Side-chain replacements in an antibody Fv against a YgiT-type zinc finger protein

The target was a bacterial YgiT-type zinc finger domain-containing protein: MKCSACQNNMVMKKGTIDLRISEKLCFVRNVSYEECHVCGERVLSPKVSQNIFERIKTRQFIEETVKIPVLDCA

The starting Fv, with heavy (HC) and light (LC) chains each numbered sequentially: VH: QVQLVQSGAEVKKPGASVKVSCKASGYTFTSSYHTWVRQAPGQGLEWMGWILARNGNTNYAQRLQGRVTMTTDTSTSTAYMELRSLRSDDTAVYYCARMVRFAEFFDSYYFDPWGQGTLVTVSS VL: DIQMTQSPSSLSASVGDRVTITCRASQSVYFYFNWYQQKPGKAPKLLISAADTLESGVPSRFSGSGSGTDFTLTISSLQPDDFATYYCQQGTPDNSTFGQGTKLEIK

Predicted complex (target, then binder):
Amino acid sequence: MKCSACQNNMVMKKGTIDLRISEKLCFVRNVSYEECHVCGERVLSPKVSQNIFERIKTRQFIEETVKIPVLDCA
Amino acid sequence: QVQLVQSGAEVKKPGASVKVSCKASGYTFTSSYHTWVRQAPGQGLEWMGWILARNGNTNYAQRLQGRVTMTTDTSTSTAYMELRSLRSDDTAVYYCARMVRFAEFFDSYYFDPWGQGTLVTVSS
Amino acid sequence: DIQMTQSPSSLSASVGDRVTITCRASQSVYFYFNWYQQKPGKAPKLLISAADTLESGVPSRFSGSGSGTDFTLTISSLQPDDFATYYCQQGTPDNSTFGQGTKLEIK
């Protein structure tokens, strides 16, 4: 498909993505998405995005604890 | 506060052109999409297209292709819409709005905020 | 083009009533769907994005539901401030379209 931002063709990728919806962070593994090689815009197909959106809303996920480095610039 | 302020009402004759301005404040203008929507008197909303400020890329509604030009001036955080070869059925209130992606990876957009609207009257 | 058809075109209801407005898309728009409120002489105002996500500052009496082709806006207890015209929108970036509007009159 074409990138909405720059109209270049997008490239199919598969991997782990981090979704931030309403300030909540969710990692999605083994997901196919498209990425614009020019501007870096990333998009899930409508069907994949609907499936993920519904699974998040119905809490069809597991919770994992991870250690994340935190830098405070105060 | 995020807001959009549009230029004032205009009266035009058929065949003329109009250019409406939309000044943005309270957000990063260059990274944002802007869209234009018009509303003829007593009618519903008609999408006209969008522009991405950082690169000037546009996407116009097919029935306006060839008559509409959208531009931006990043130094003043202002979006513009020009409609050429005006006809009486172009009489409408013209709105600008910020076009916002619901979330990264989701190709779903909504319009928020909207400008106050600009009445363009085309009469002979 | 995806056509968005709202029902009803207009309705009258009393303060305190539960009001339901529907919108049907001519083909699936998944959850790429928004609701707007417009009062006379004013710009539209976003109420709901992604079919059911309430915009900040919108009263909790408003709710949205649906996916695919059939969507519903509900006002659980109508208030005088809710007198307006309501528009649905499919929110794809390529050719967004609006429903024809539903005028809500309070009496």

All structures and binding effects described here came from computation, not measurement.

Mutant 1. LC F31Y altered a CDR-L1 ring that lay against target Ser49, Gln50 and Phe53. Carrying it, the binder was predicted to be essentially unchanged in binding, and the parent sequence stayed. The tyrosine hydrogen-bonded to target Glu54 but left Ser49, apparently an even trade.

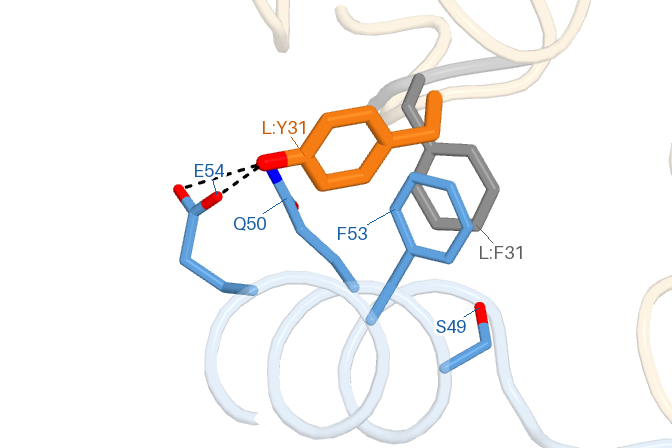
LC F31Y beside target Ser49, Gln50, Phe53 and Glu54, with the old side chain gray, the new one orange and target residues blue. Dashes in these pictures mark polar contacts in a single prediction; some don't hold up in repeat predictions, and the text doesn't count them.

Mutant 2. HC F105D came with LC F31L and Y32M. HC Phe105, in CDR-H3, had packed against target Ile17, Leu19, Tyr33, Arg42 and Leu44, pairing backbones with the last two. LC Phe31 had covered the target helix at Ser49, Gln50 and Phe53, and LC Tyr32 had touched target Pro46 and hydrogen-bonded to Ser49. The replacements left the predicted hold looser and were dropped. No reliable pose emerged; a carboxylate in that largely hydrophobic patch was one plausible cause.

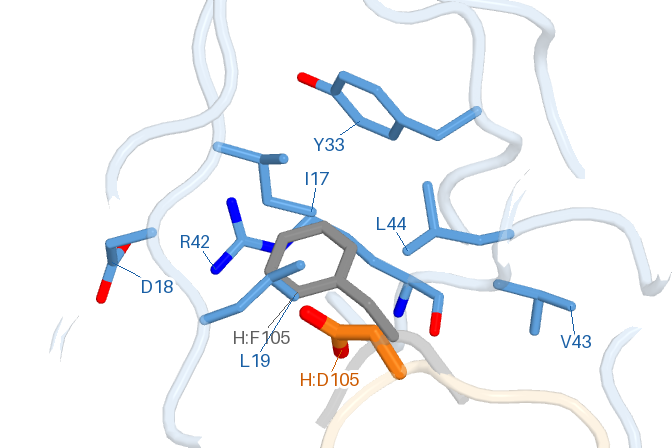
HC F105D with target Ile17, Leu19, Tyr33, Arg42 and Leu44.

Mutant 3. This combined HC L52R, R101P and F106L. HC Leu52 had rested on target Ala5, HC Arg101 had engaged target Glu41 and the Arg42 backbone, and HC Phe106 had contacted target Leu19, Ile21, Leu44 and Ser49. The modelled binder held the target less firmly and was discarded. Its placement was uncertain, but proline could not have kept the salt bridge, and leucine offered less packing surface.

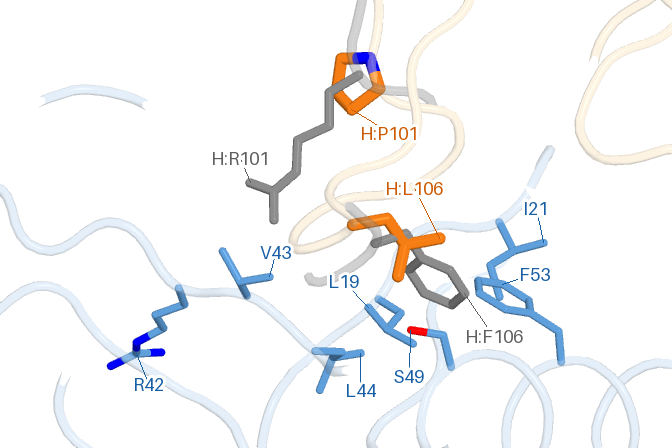
HC F106L and R101P near target Leu19, Ile21, Arg42 and Leu44.

Mutant 4. HC Y33L and F105Y were joined by LC Y30F. HC Tyr33 had hydrogen-bonded to the target Ala5 backbone, HC Phe105 had occupied the patch around target Leu19, and LC Tyr30 had lain along target Pro46, Lys47 and Gln50. The model expected binding to fall, so none was kept. Leucine could not supply that hydrogen bond, but without a trustworthy pose the blame remained unassigned.

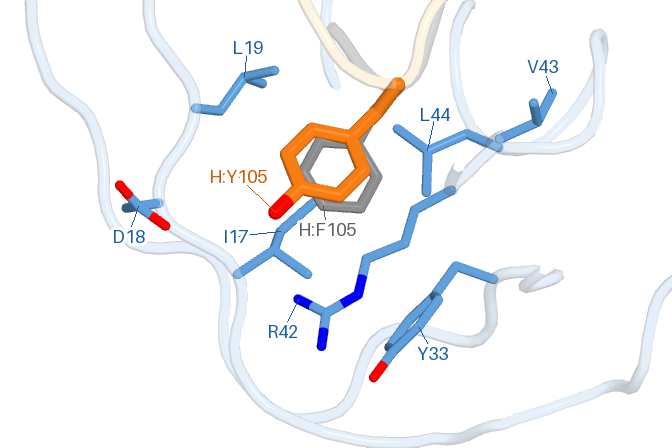
HC F105Y among target Ile17, Leu19, Tyr33, Arg42 and Leu44.

Mutant 5. LC T53N changed a CDR-L2 threonine that only grazed target Phe53. Carrying it, the binder was impaired in predicted binding, and the parent sequence stood. The pose was unresolved, and so faint a contact explained little, though an amide may have suited the aromatic neighbor poorly.

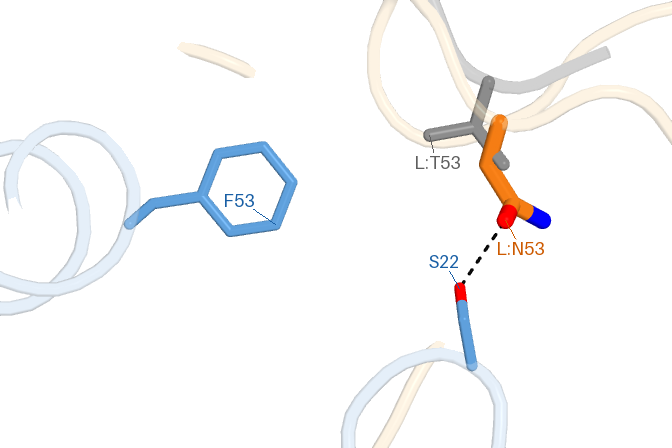
LC T53N near target Ser22 and Phe53.

Mutant 6. LC Y30K replaced the ring lying along target Pro46, Lys47 and Gln50. It left the predicted hold much looser and was rejected. No dependable pose was found. Lysine probably gave up the flat packing against proline while bringing a like charge near target Lys47.

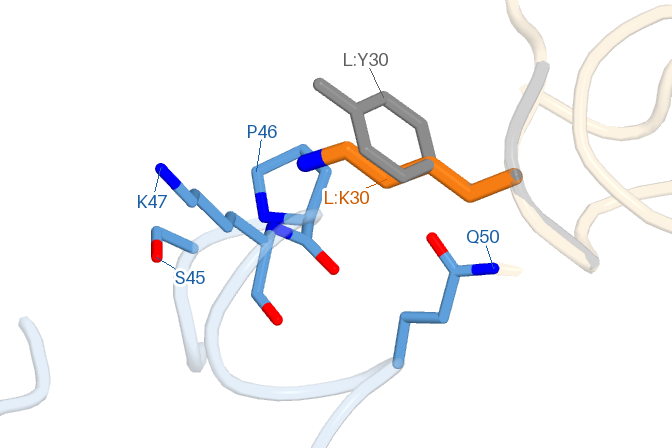
LC Y30K laid onto the parent's pose, beside target Pro46, Lys47 and Gln50.

Mutant 7. HC Y33R exchanged the CDR-H1 tyrosine that hydrogen-bonded to the target Ala5 backbone. With it, the modelled binder held the target more firmly, and this became the parent sequence. Arginine bonded to target Ser4 instead, its length and flexible reach presumably suiting that loop.

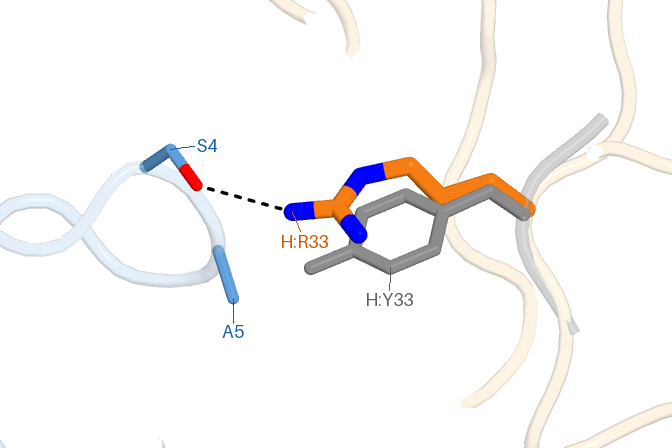
HC Y33R with target Ser4 and Ala5.

Mutant 8. HC E104D and F105Y accompanied LC T53F. HC Glu104 had formed a salt bridge with target Arg42, HC Phe105 had filled the adjoining patch, and LC Thr53 had brushed target Ser22 and Phe53. The model expected binding to rise, and all three were carried forward. HC Asp104 kept the bridge, HC Tyr105 kept the packing and hydrogen-bonded to target Arg42, and LC Phe53 spread across target Ile21, Ser22 and Phe53. The added packing plausibly helped, though credit could not be divided. F105Y, also present in mutant 4, was evidently acceptable in this company.

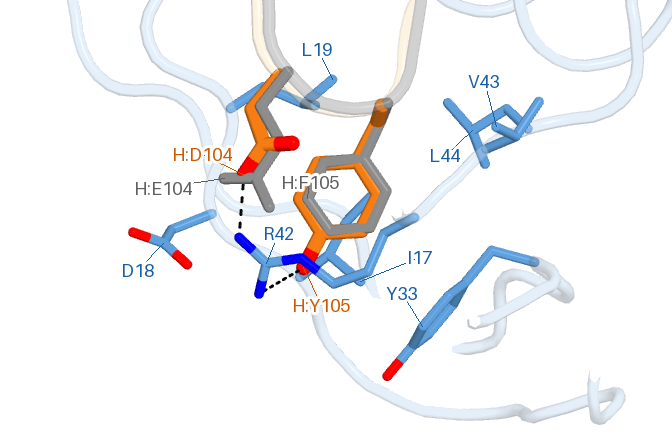
HC F105Y and E104D with target Leu19, Tyr33, Arg42 and Leu44.

Mutant 9. This combined HC N55Q, A103Y and D104W. HC Asn55 had bonded to the target Ala5 backbone, HC Ala103 had skimmed target Arg20 and Ile21, and HC Asp104 had paired with target Arg42. Carrying these, the binder was severely impaired in predicted binding and was set aside. It had no convincing pose; the lost charge and two bulky new rings may have unsettled CDR-H3.

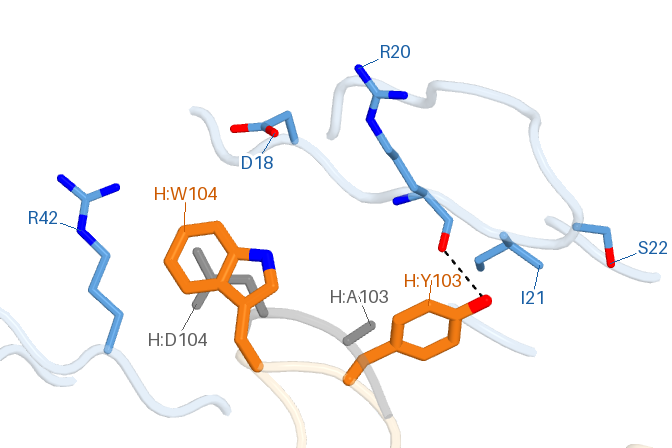
HC A103Y and D104W near target Arg20, Ile21 and Arg42.

Mutant 10. HC D104G and F106L came with LC F31L. HC Asp104 had bridged to target Arg42, HC Phe106 had touched target Leu19, Ile21, Leu44, Ser49 and Phe53, and LC Phe31 had covered the target helix. The replacements left the predicted hold far looser and were dropped. The pose was indeterminate. Both leucines had appeared in earlier setbacks, suggesting that the rings mattered, but neither was tested alone.

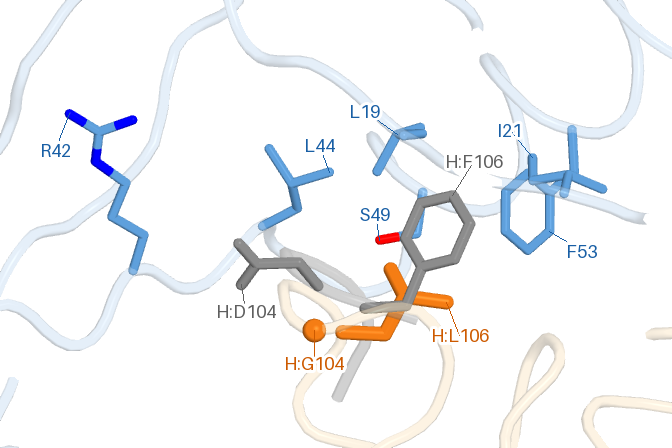
HC F106L and D104G with target Leu19, Ile21, Arg42 and Leu44.

Mutant 11. LC V29I enlarged a CDR-L1 residue with no persistent target contact. With it, the modelled binder held the target more firmly, and it joined the parent sequence. Isoleucine made no lasting contact either, so the interface offered no explanation; it may have steadied the loop bearing LC Tyr30 and Phe31.

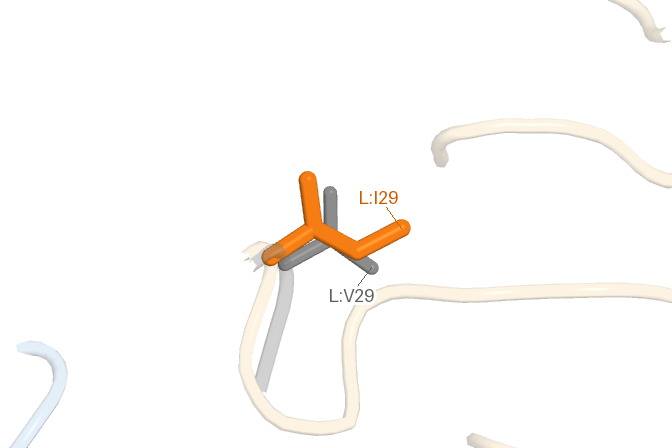
LC V29I, with no target residue close enough to draw.

Mutant 12. This combined LC Y32F, D52T and N95T. LC Tyr32 had by now been packing only on target Pro46, LC Asp52 had formed a salt bridge with target Lys57, and LC Asn95 had lacked a regular partner. The model expected binding to rise, and all three were adopted. LC Phe32 packed against target Pro46 and Ser49, LC Thr52 merely brushed target Phe53 and Lys57, and LC Thr95 remained unengaged. The LC Phe31 backbone gained a hydrogen bond to target Gln50, while HC Phe106 left target Phe53. Closer seating on the helix perhaps outweighed the lost bridge.

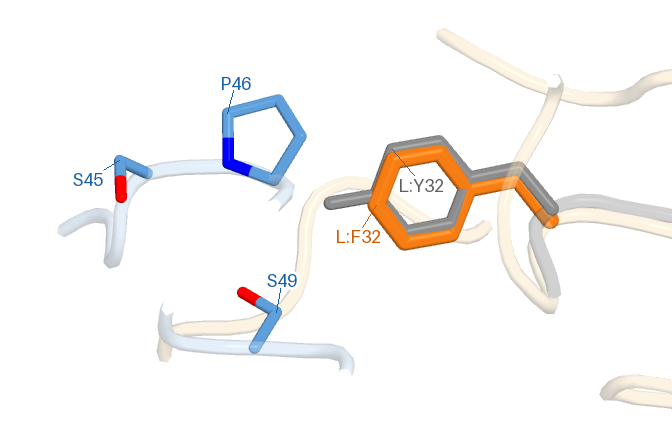
LC Y32F beside target Ser45, Pro46 and Ser49.

Mutant 13. LC F53Q replaced the ring spanning target Ile21, Ser22 and Phe53. Carrying it, the binder was greatly impaired in predicted binding, so the ring stayed. Glutamine retained only the target Phe53 contact. Together with mutant 5, this suggested that the site preferred a broad nonpolar face to an amide.

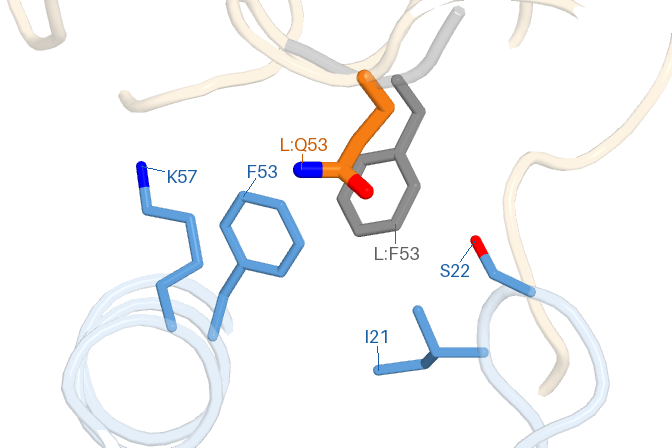
LC F53Q with target Ile21, Ser22, Phe53 and Lys57.

Mutant 14. HC R54L and Y105F were paired with LC T52D. HC Arg54 had lightly touched target Ala5, Cys39 and Glu41, HC Tyr105 had packed in its patch and bonded to target Arg42, and LC Thr52 had grazed target Phe53 and Lys57. The replacements left the predicted hold much looser and were rejected. HC Leu54 lost contact, and HC Phe105 kept the packing but bonded only through its backbone. Salt bridges returned from LC Asp52 to target Lys57 and from HC Asp104 to target Arg42, yet did not compensate. Losing the hydroxyl, or the positive charge near target Glu41, could have been responsible.

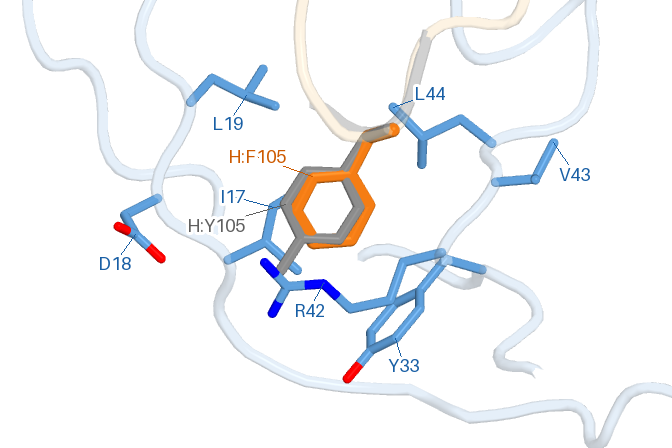
HC Y105F among target Ile17, Leu19, Tyr33, Arg42 and Leu44.

Mutant 15. HC R101H and Y105E came with LC F31Y. HC Arg101 had held target Glu41 and the Arg42 backbone, HC Tyr105 had filled the patch around target Leu19, and LC Phe31 had packed on the target helix, bonding to Gln50. The modelled binder held the target far less firmly and was discarded. No credible pose resulted. Since F31Y alone had been neutral earlier, suspicion fell on the weakened charge at HC 101 and the acid at HC 105.

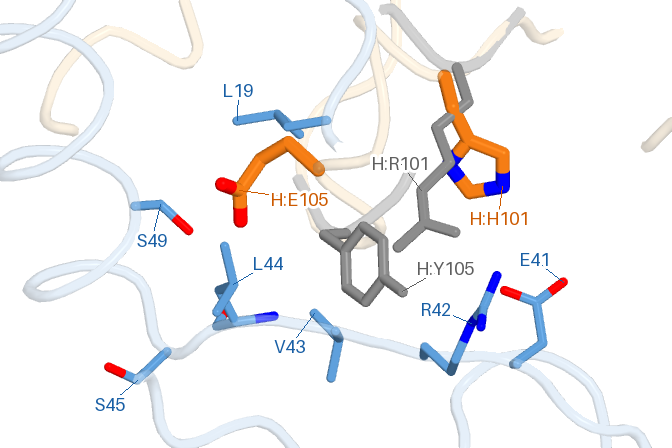
HC Y105E and R101H laid onto the parent's pose, near target Leu19, Glu41, Arg42 and Leu44.

Mutant 16. HC N57I replaced a CDR-H2 amide that bonded to the target Ala5 backbone. The model expected binding to hold about level, and the parent sequence was retained. Isoleucine packed against target Cys6 and Gln7, seemingly offsetting the lost hydrogen bond.

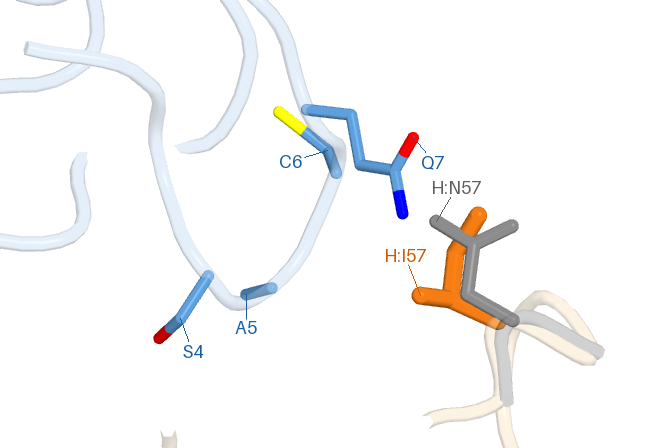
HC N57I with target Ala5, Cys6 and Gln7.

The best design was mutant 12, carrying HC Y33R, E104D and F105Y and LC V29I, Y32F, D52T, T53F and N95T. Its interface was modelled with confidence, and its predicted binding far exceeded that of the start.

Its sequence was: VH: QVQLVQSGAEVKKPGASVKVSCKASGYTFTSSRHTWVRQAPGQGLEWMGWILARNGNTNYAQRLQGRVTMTTDTSTSTAYMELRSLRSDDTAVYYCARMVRFADYFDSYYFDPWGQGTLVTVSS VL: DIQMTQSPSSLSASVGDRVTITCRASQSIYFFFNWYQQKPGKAPKLLISAATFLESGVPSRFSGSGSGTDFTLTISSLQPDDFATYYCQQGTPDTSTFGQGTKLEIK

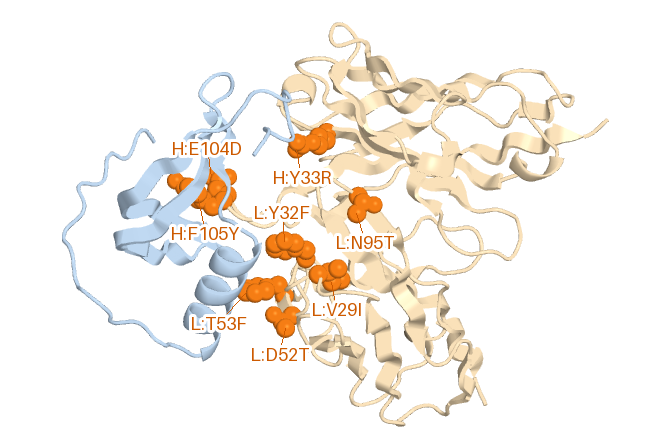
The final complex, with the target pale blue, the binder pale orange and side chains differing from the start as orange spheres.

The predictions favored an aromatic interface with polar anchors at its edge. In CDR-H3, that meant rings at HC 102, 105 and 106 against target Ile17, Leu19, Ile21, Leu44 and Phe53, probably with tyrosine at HC 105, and HC Arg101 facing target Glu41. Along the target helix they favored rings at LC 30, 31 and 32, with phenylalanine at LC 53 reaching target Ile21 and Phe53. Arginine suited HC 33 opposite target Ser4, and isoleucine suited LC 29, while HC 57 tolerated either polar or nonpolar contact. The salt bridge to target Lys57 appeared dispensable.

The clearest replacements to avoid were lysine at LC 30 and amides at LC 53. Acids at HC 105, leucine at HC 106 or LC 31, and removal of the charge at HC 101 or 104 also accompanied weaker predicted binding, although only in combination with other changes.